# Fitting a nanobody to a bacterial WbqC family protein

The site on this bacterial WbqC family protein poses a mixed chemical problem. It is built mostly from loops, where aromatic and aliphatic side chains lie among amides, charges and backbone groups. A binder has to cover the nonpolar surface while supplying partners for the polar atoms it buries.

Target sequence: MKIAIMQPYIFPYIGYFQLINAADIFVIYDDVNYIKQGWINRNYILANGKRQLITLELKGASSFKLINEITLGRNRKKLIKTIFQAYTKAPYFSEVFPLIEKILDFKNENLAAYITNSLENIIDFLDIRTDLVVSSRIEKSKDLKAQARVLDICRSLKGDAYINLTRGAALYSKDEFNKHSIKLYIIKKKDIAYKQFRNEYIHDLSIIDVLMFNPKDEIKKMLNAYELTE

Starting nanobody: QVQLVESGGGLVQAGGSLRLSCAASGSDSVFNLMGWYRQAPGKQREVVATSSIDGEPEYADSVKGRFTISRDNDKNTVDLQMNNLKPEDTADYYCRAPDADRFYGQSDYWGQGTQVTVSS

Structure prediction before any mutation:
């Protein structure tokens, strides 16, 4: 059973969904500290031929709070309008925009629950069958940090493999994972490109961009455009 | 390999001052968030102070007005100036640098800790 663990990210890039697709269980890491100006509540979309940062507004965010203690602000209607204006002429707009609206209209003020709902809707749309679980609901020792906490989550879920991104390989000891009978994998995204509007291709934008410019069957191929190495 | 190395701990009398320093080595990029945590014997680890690259520092209520966090973005260092120390400040102090990369997820780096003992 392969485990992956990531903070909840709003409308993340395709590699985030590759990680979800590669795992049997994906853990939404809602019980770690919020990081200001990170990617939990921000990402890039395509607007006027360039990258445009979009931000889900928060109320009283602090690095002293856990992600599951953060409350949303009040900008979702403005965000919907921004996405509408950016993508109204995209080839798959009529199919995708109702999904984006449904996600952004979700009635919950909790940031972690809101992003969890967004991820659930997108993986359902993409026919990804991975189980999403919320870290704060997993039995674990509260004193553990970093690698030890990851190992404890894997033990609690009875995982025998952990999938990590390239940078995480420098963070985690393969030998320490092996001592716990857990195989450490590194996931590496292959190059992905597609036509946008008439602009020169801008890579690594939000999943919104991928959805707006590609048919579902092509996105499913992109979800598998990675390598797992030991 | 990223390593966080704390220095500056030691024994000090109540009312005294210490300056803790943390240097991040082996990173090609500046950490967006760096901070100090502490753990007293028999207690849970708690956040003391944080410094984000573009935001105001944040402090635990128990240290506000006495502790000052500062950072040097060019050197990836974060310092904690601790004034008017009290016996309840006795703890192991840990430097932490969580890295929230857009593409590679969060890396969570911790130092080995430096002990601060405040005698009454």
């Amino acid at each position: 059973m392969k485990i992956a663990i990531m903070q909840p990210y709003i409308f993340p890039y395709i590699g985030y969904f590759q990680l979800i697709n590669a795992a049997d269980i994906f853990v939404i890491y809602d019980d770690v500290n919020y990081i200001k100006q990170g990617w939990i509540n921000r990402n890039y979309i395509l607007a006027n031929g360039k990258r445009q940062l979009i931000t889900l507004e928060l109320k009283g965010a602090s690095s002293f709070k856990l992600i599951n203690e953060i409350t949303l602000g009040r900008n979702r209607k403005k965000l919907i309008k921004t996405i509408f204006q950016a993508y109204t002429k995209a080839p798959y707009f009529s199919e995708v925009f109702p999904l984006i609206e449904k996600i952004l209209d979700f009635k919950n003020e909790n940031l972690a629950a809101y992003i969890t709902n967004s991820l659930e809707n997108i993986i359902d749309f993409l026919d990804i069958r991975t189980d999403l679980v919320v870290s704060s609901r997993i039995e674990k020792s509260k004193d553990l940090k970093a690698q030890a906490r990851v190992l404890d989550i894997c033990r609690s879920l009875k995982g025998d493999a952990y999938i990590n991104l390239t940078r995480g390989a420098a963070l985690y000891s393969k030998d320490e994972f092996n001592k716990h009978s857990i195989k450490l994998y590194i996931i590496k995204k292959k190059d992905i490109a597609y036509k946008q509007f008439r602009n020169e291709y801008i890579h690594d934008l939000s999943i919104i961009d991928v959805l707006m410019f590609n048919p579902k069957d092509e996105i499913k191929k992109m979800l598998n455009a990675y390598e797992l190495t030991e | 390999q990223v390593q966080l190395v704390e220095s500056g701990g030691g024994l000090v009398q109540a009312g005294g001052s210490l300056r803790l320093s943390c240097a991040a080595s082996g990173s090609d990029s500046v950490f967006n968030l760096m901070g100090w945590y502490r753990q007293a014997p028999g207690k849970q680890r708690e956040v003391v102070a944080t410094s984000s690259i573009d935001g105001e520092p944040e402090y635990a209520d128990s240290v506000k007005g006495r502790f000052t966090i500062s950072r040097d973005n060019d050197k990836n260092t974060v310092d904690l100036q601790m004034n008017n120390l009290k016996p309840e400040d006795t703890a192991d102090y840990y430097c932490r640098a969580p890295d929230a990369d857009r593409f590679y997820g969060q890396s969570d780096y911790w130092g080995q800790g430096t002990q601060v003992t405040v005698s009454s």

The effect of each mutation is inferred from a predicted complex, so structures and outcomes alike are computed rather than measured. Numbering is sequential along each chain and follows no antibody scheme.

## 1. Position 103

Mutating F to R at position 103, in the nanobody's CDR3, puts the design far behind the start in the prediction. F103 rests against target Y13 and D204, and its backbone hydrogen-bonds to Y13. With arginine, no reliable binding arrangement emerges. A flexible cation is probably a poor substitute for the flat ring, even beside an aspartate.

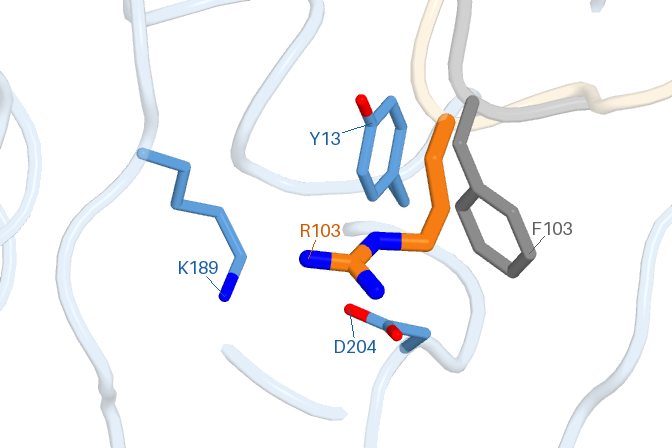
F to R at position 103 near target Y13, K189 and D204, with the old side chain gray, the new one orange and target residues blue. In every panel, a dashed line is a polar contact in that particular model; the discussion ignores those that don't recur across predictions.

## 2. Position 104

Changing Y to I at position 104 is predicted to weaken binding greatly. The CDR3 tyrosine lies against target L165 and R167, whereas the isoleucine design cannot be placed with confidence. Hydrophobicity alone seems insufficient, perhaps because a short, branched chain lacks a ring's broad face.

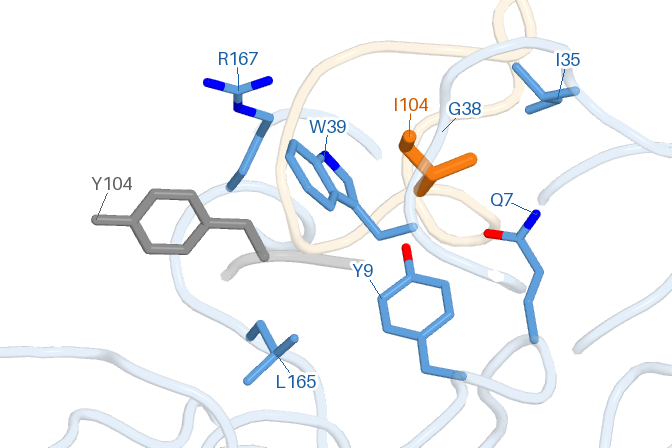
Y to I at position 104, laid onto the earlier design's pose, with target residues including L165 and R167.

## 3. Position 106

With Q to R at position 106, the design scores far above the start and becomes the running best. Glutamine at this CDR3 position touches and hydrogen-bonds to target Q7. Arginine keeps those contacts, reaches target V32, and bonds to both the side chain and backbone of target N33. Its length and multiple donors plausibly explain the gain, which comes despite binder D99 losing a salt bridge to target R167.

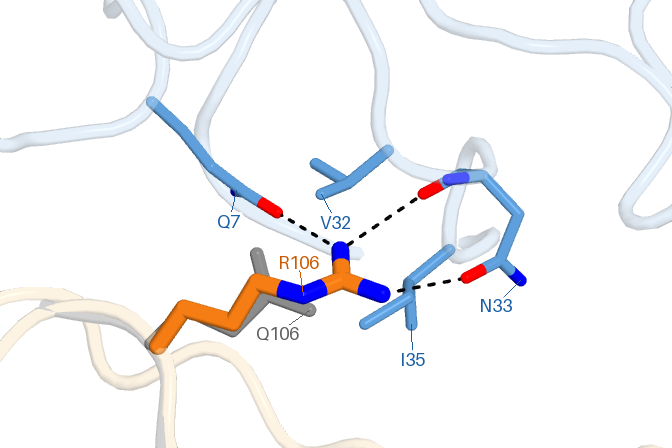
Q to R at position 106, with target Q7, V32, N33 and I35.

## 4. Position 55

G to A at position 55, in CDR2, leaves predicted binding essentially unchanged. Glycine has no consistent contact, and the added methyl only grazes target K36. The mutation is not kept.

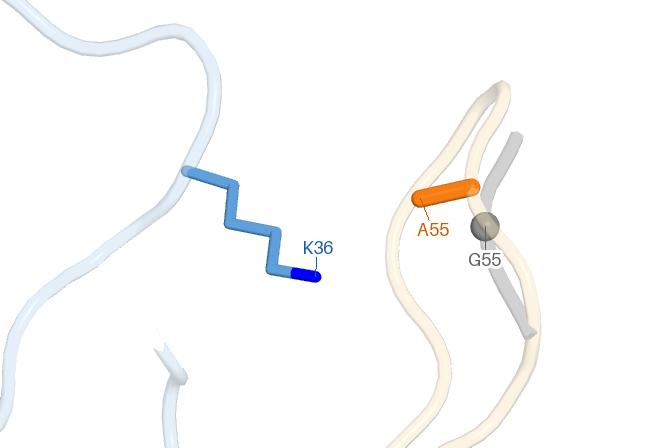
G to A at position 55, beside target K36.

## 5. Position 105

After G to F at position 105, predicted binding is sharply reduced. The CDR3 glycine just brushes target M6 and Y9. Phenylalanine presses against target M6 and Y172, but binder R102 and R106 lose their side-chain hydrogen bonds to target N43 and N33, respectively. Accommodating the ring may displace the loop.

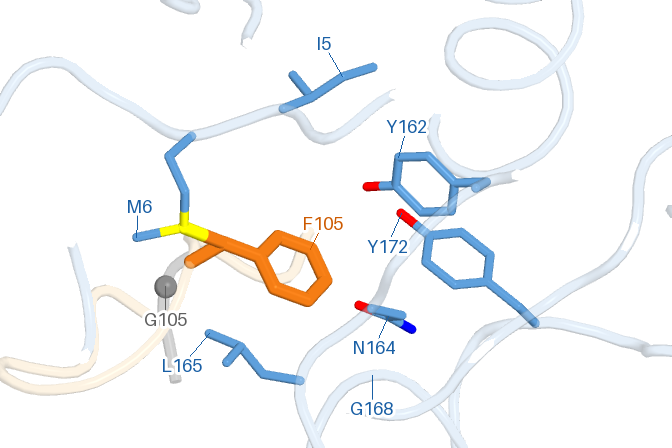
G to F at position 105, among target residues including M6 and Y172.

## 6. Positions 55, 96 and 99

This design combines G to A at position 55, R to K at position 96 and D to T at position 99. It comes out ahead in the prediction, and all three mutations enter the running best.

Binder A55 again grazes target K36. In CDR3, K96 keeps arginine's hydrogen bond to target N33, and T99 skims target I35 as aspartate does. Binder A100 gains contact with I35. These small differences do not clearly explain the gain. A55 alone is neutral, and neither CDR3 mutation can be credited separately.

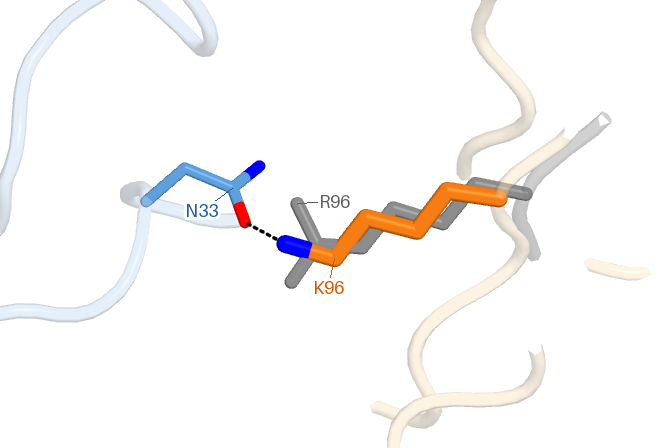
R to K at position 96, beside target N33.

## 7. Position 104

The design with Y to F at position 104 scores about level with the running best and is set aside. Both rings lie against target L165, T166 and R167, suggesting that the hydroxyl is dispensable. Binder D101 loses its salt bridge to R167 without evident cost.

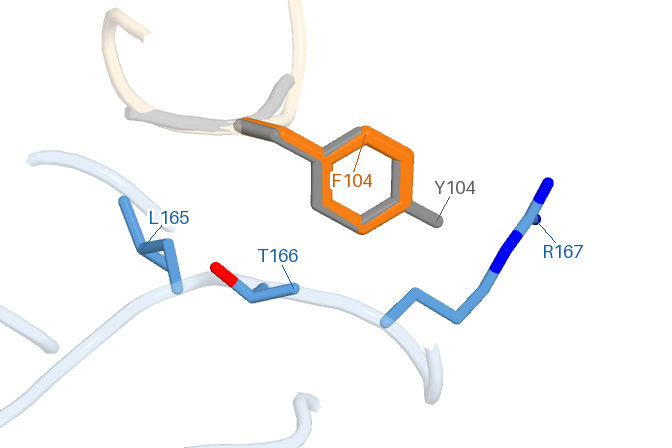
Y to F at position 104, with target L165, T166 and R167.

## 8. Position 106

R to M at position 106 is predicted to weaken binding severely. Arginine hydrogen-bonds to target Q7 and N33 while lying along Q7, V32 and I35. The methionine design yields no dependable model of the complex. Methionine is long and flexible too, but its side chain donates no hydrogen bonds, which is probably what this position requires.

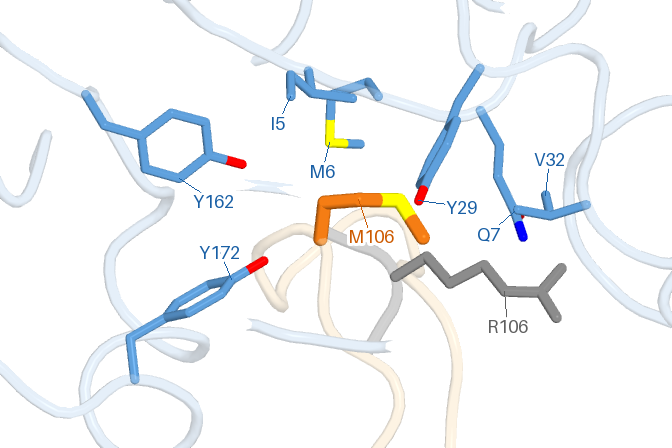
R to M at position 106, with target residues including M6, Q7 and V32.

## 9. Position 100

Predicted binding is improved by A to D at position 100, giving a new running best. The CDR3 alanine contacts only target I35. Aspartate keeps that contact, fits against target Y9 and G38, and hydrogen-bonds to target Q7, Y9 and the backbone of W39. A short carboxylate appears well matched to this cluster of donors, although binder Y104 loses contact with target T166.

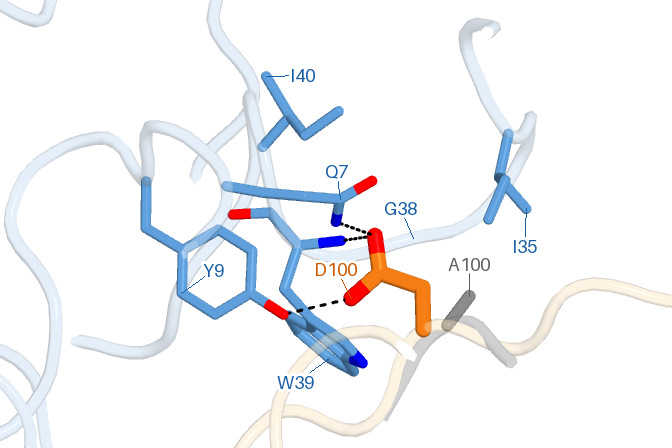
A to D at position 100, with target residues including Q7, Y9, I35 and W39.

## 10. Positions 99, 100 and 102

Together, T to W at position 99, D to G at position 100 and R to K at position 102 score far below the running best.

Binder W99 gains contact with target R167, but G100 gives up all of aspartate's hydrogen bonds. K102 keeps arginine's bonds to target N43 and the D204 backbone and still touches target W39, but no longer Y44. Framework Q39 and R45 also lose bonds to target D143. Removing the carboxylate is a plausible cause, though it is not tested alone.

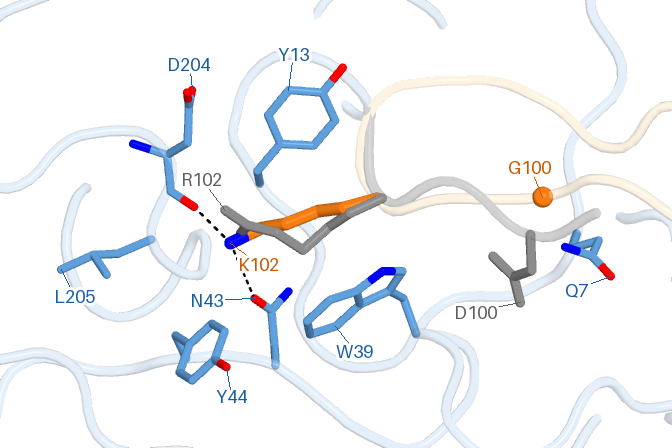
R to K at position 102 and D to G at position 100, with target residues including Q7, W39, N43 and Y44.

## 11. Position 106

Returning R to Q at position 106 leaves the design far behind in the prediction. Glutamine touches target Q7 and I35 and bonds to Q7 through its own backbone, but no longer engages target V32 or N33. Binder D100 loses its bond to Q7, and two framework hydrogen bonds disappear. Arginine may therefore help position its neighbors as well as making its own contacts.

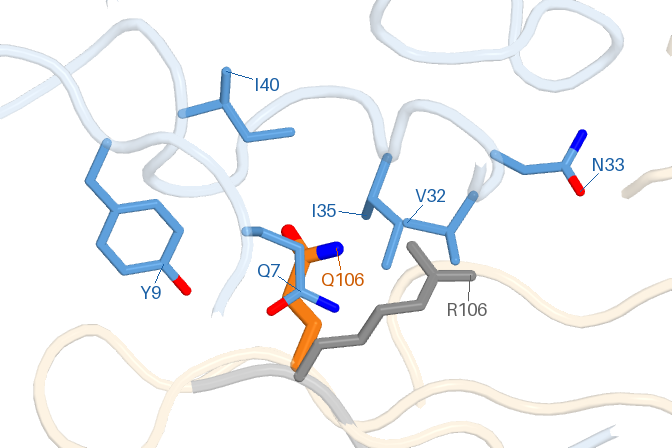
R to Q at position 106, with target residues including Q7, V32, N33 and I35.

## 12. Positions 59, 102 and 105

Y to I at position 59, R to F at position 102 and G to M at position 105 are jointly predicted to weaken binding greatly.

In CDR2, either residue at 59 only brushes target F64. Binder F102 forfeits arginine's contacts with target W39, N43, Y44 and D204 for a glancing one with Y13. M105 reaches target M6, Y162 and Y172, while framework bonds to target D143 and L144 vanish. Both lost polar contacts and added bulk could contribute.

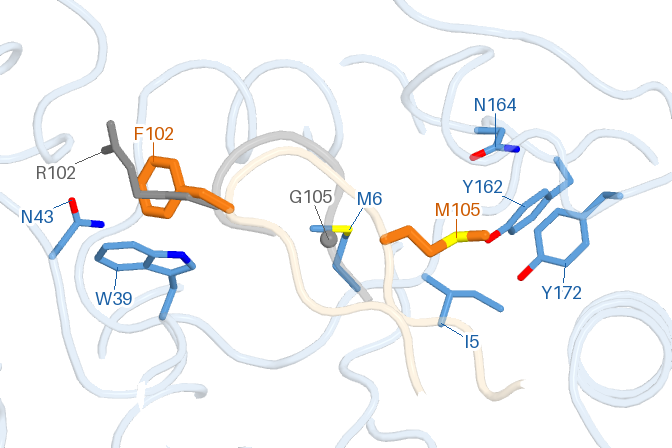
R to F at position 102 and G to M at position 105, with target residues including M6, W39, N43 and Y172.

## 13. Position 104

Y to F at position 104, now alongside binder D100, leaves predicted binding about the same and is not carried forward. Either ring rests on target R167, again suggesting that the aromatic face matters more than the hydroxyl.

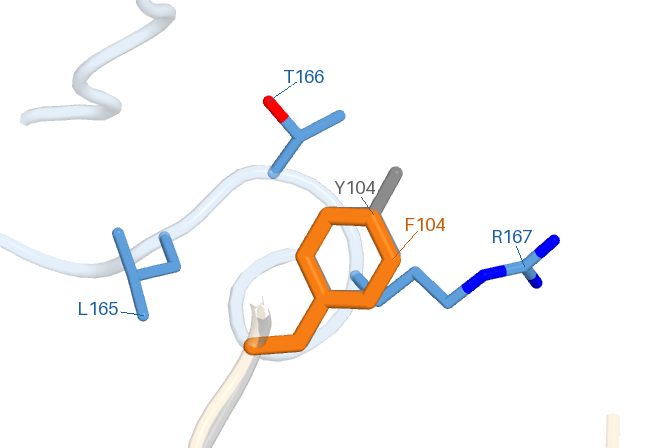
Y to F at position 104, beside target L165, T166 and R167.

## 14. Positions 33, 102 and 107

With L to S at position 33, R to K at position 102 and S to V at position 107, predicted binding is reduced.

In CDR1, serine loses leucine's contacts with target I35 and S63. Binder K102 again lacks contact with target Y44, while V107 sits more closely against target L171. Binder N32 gains contacts, and binder Y37 replaces K96 in bonding to target N33. The gains apparently fail to cover the losses, but no single mutation can be blamed.

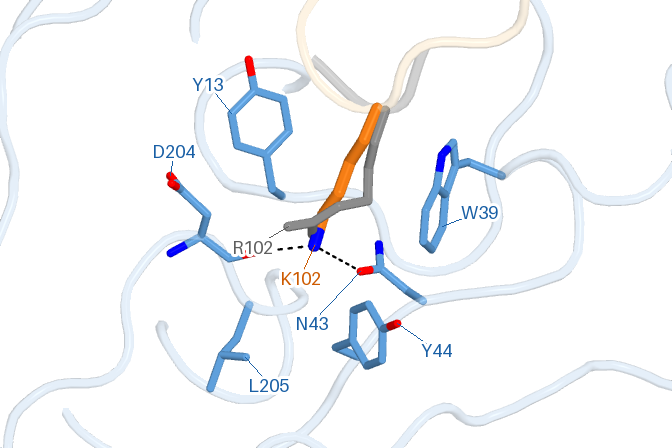
R to K at position 102, with target residues including W39, N43, Y44 and D204.

## 15. Position 33

The design with L to Y at position 33 comes out behind in the prediction. Tyrosine keeps leucine's contacts with target I35 and S63 and adds a hydrogen bond to S63. However, binder K96 and R106 lose bonds to the side chain of target N33, which bonds to binder Y37 instead, and binder T50 loses close contact with S63. The larger ring may disturb more than it adds.

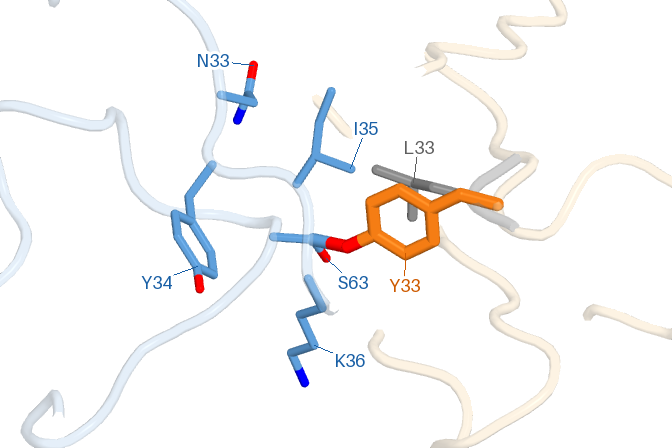
L to Y at position 33, with target residues including N33, I35 and S63.

## 16. Positions 32, 99 and 104

Combining N to D at position 32, T to S at position 99 and Y to S at position 104 scores far below the running best.

In CDR1, aspartate loses asparagine's hydrogen bond to the backbone of target K36. Binder S99 skims target I35 as before, while S104 leaves target R167 and only grazes L165 and T166. Framework bonds to target D143 and L144 also go. Losing the ring fits the result with isoleucine, but its share here is unresolved.

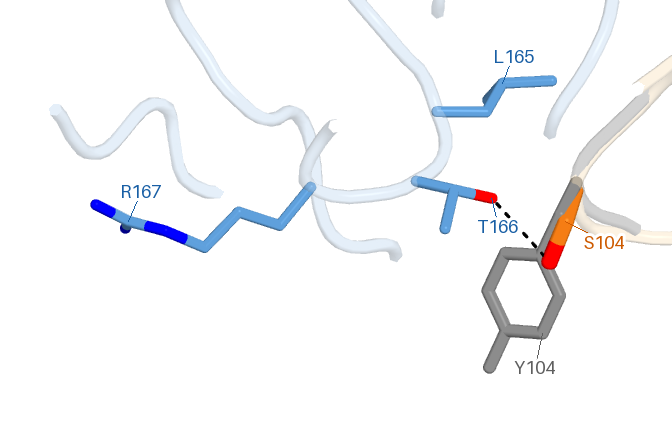
Y to S at position 104, with target L165, T166 and R167.

## What the predictions favor

The overall best is design 9, which scores far above the start and has a confidently modelled interface. It carries G to A at position 55, R to K at 96, D to T at 99, A to D at 100 and Q to R at 106.

Final nanobody: QVQLVESGGGLVQAGGSLRLSCAASGSDSVFNLMGWYRQAPGKQREVVATSSIDAEPEYADSVKGRFTISRDNDKNTVDLQMNNLKPEDTADYYCKAPTDDRFYGRSDYWGQGTQVTVSS

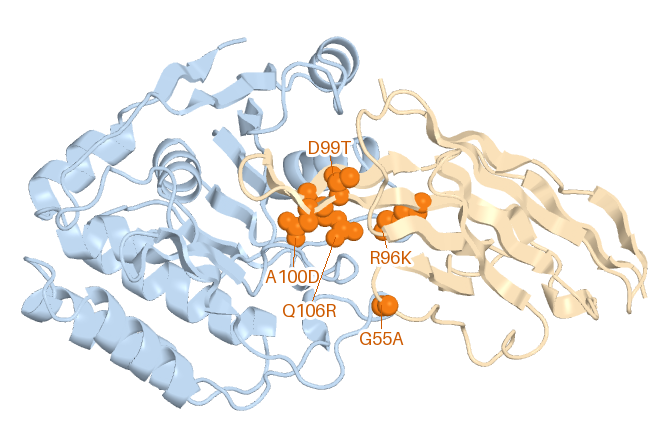
The final complex, with the target pale blue, the nanobody pale orange and side chains that differ from the start as orange spheres.

The predictions favor a CDR3 that combines well-placed polar groups with aromatic faces. The clearest gains come from arginine at 106, spanning target Q7 and N33, and aspartate at 100, bonding to target Q7, Y9 and W39. Position 103 favors phenylalanine against target Y13, and 104 accepts tyrosine or phenylalanine against target R167. Arginine at 102 appears worth keeping, although its replacements are tested only in combination.

Outside CDR3, leucine at 33 suits target I35 and S63. Binder V47, T50 and E58 gather around target F64, with E58 also pairing with target K36, but these positions are never varied.

The predictions argue against bulk at 105, a nonaromatic residue at 104, arginine at 103, glutamine or methionine at 106, and tyrosine at 33. On this target, they favor new contacts that leave the neighboring hydrogen bonds to the target's asparagines intact.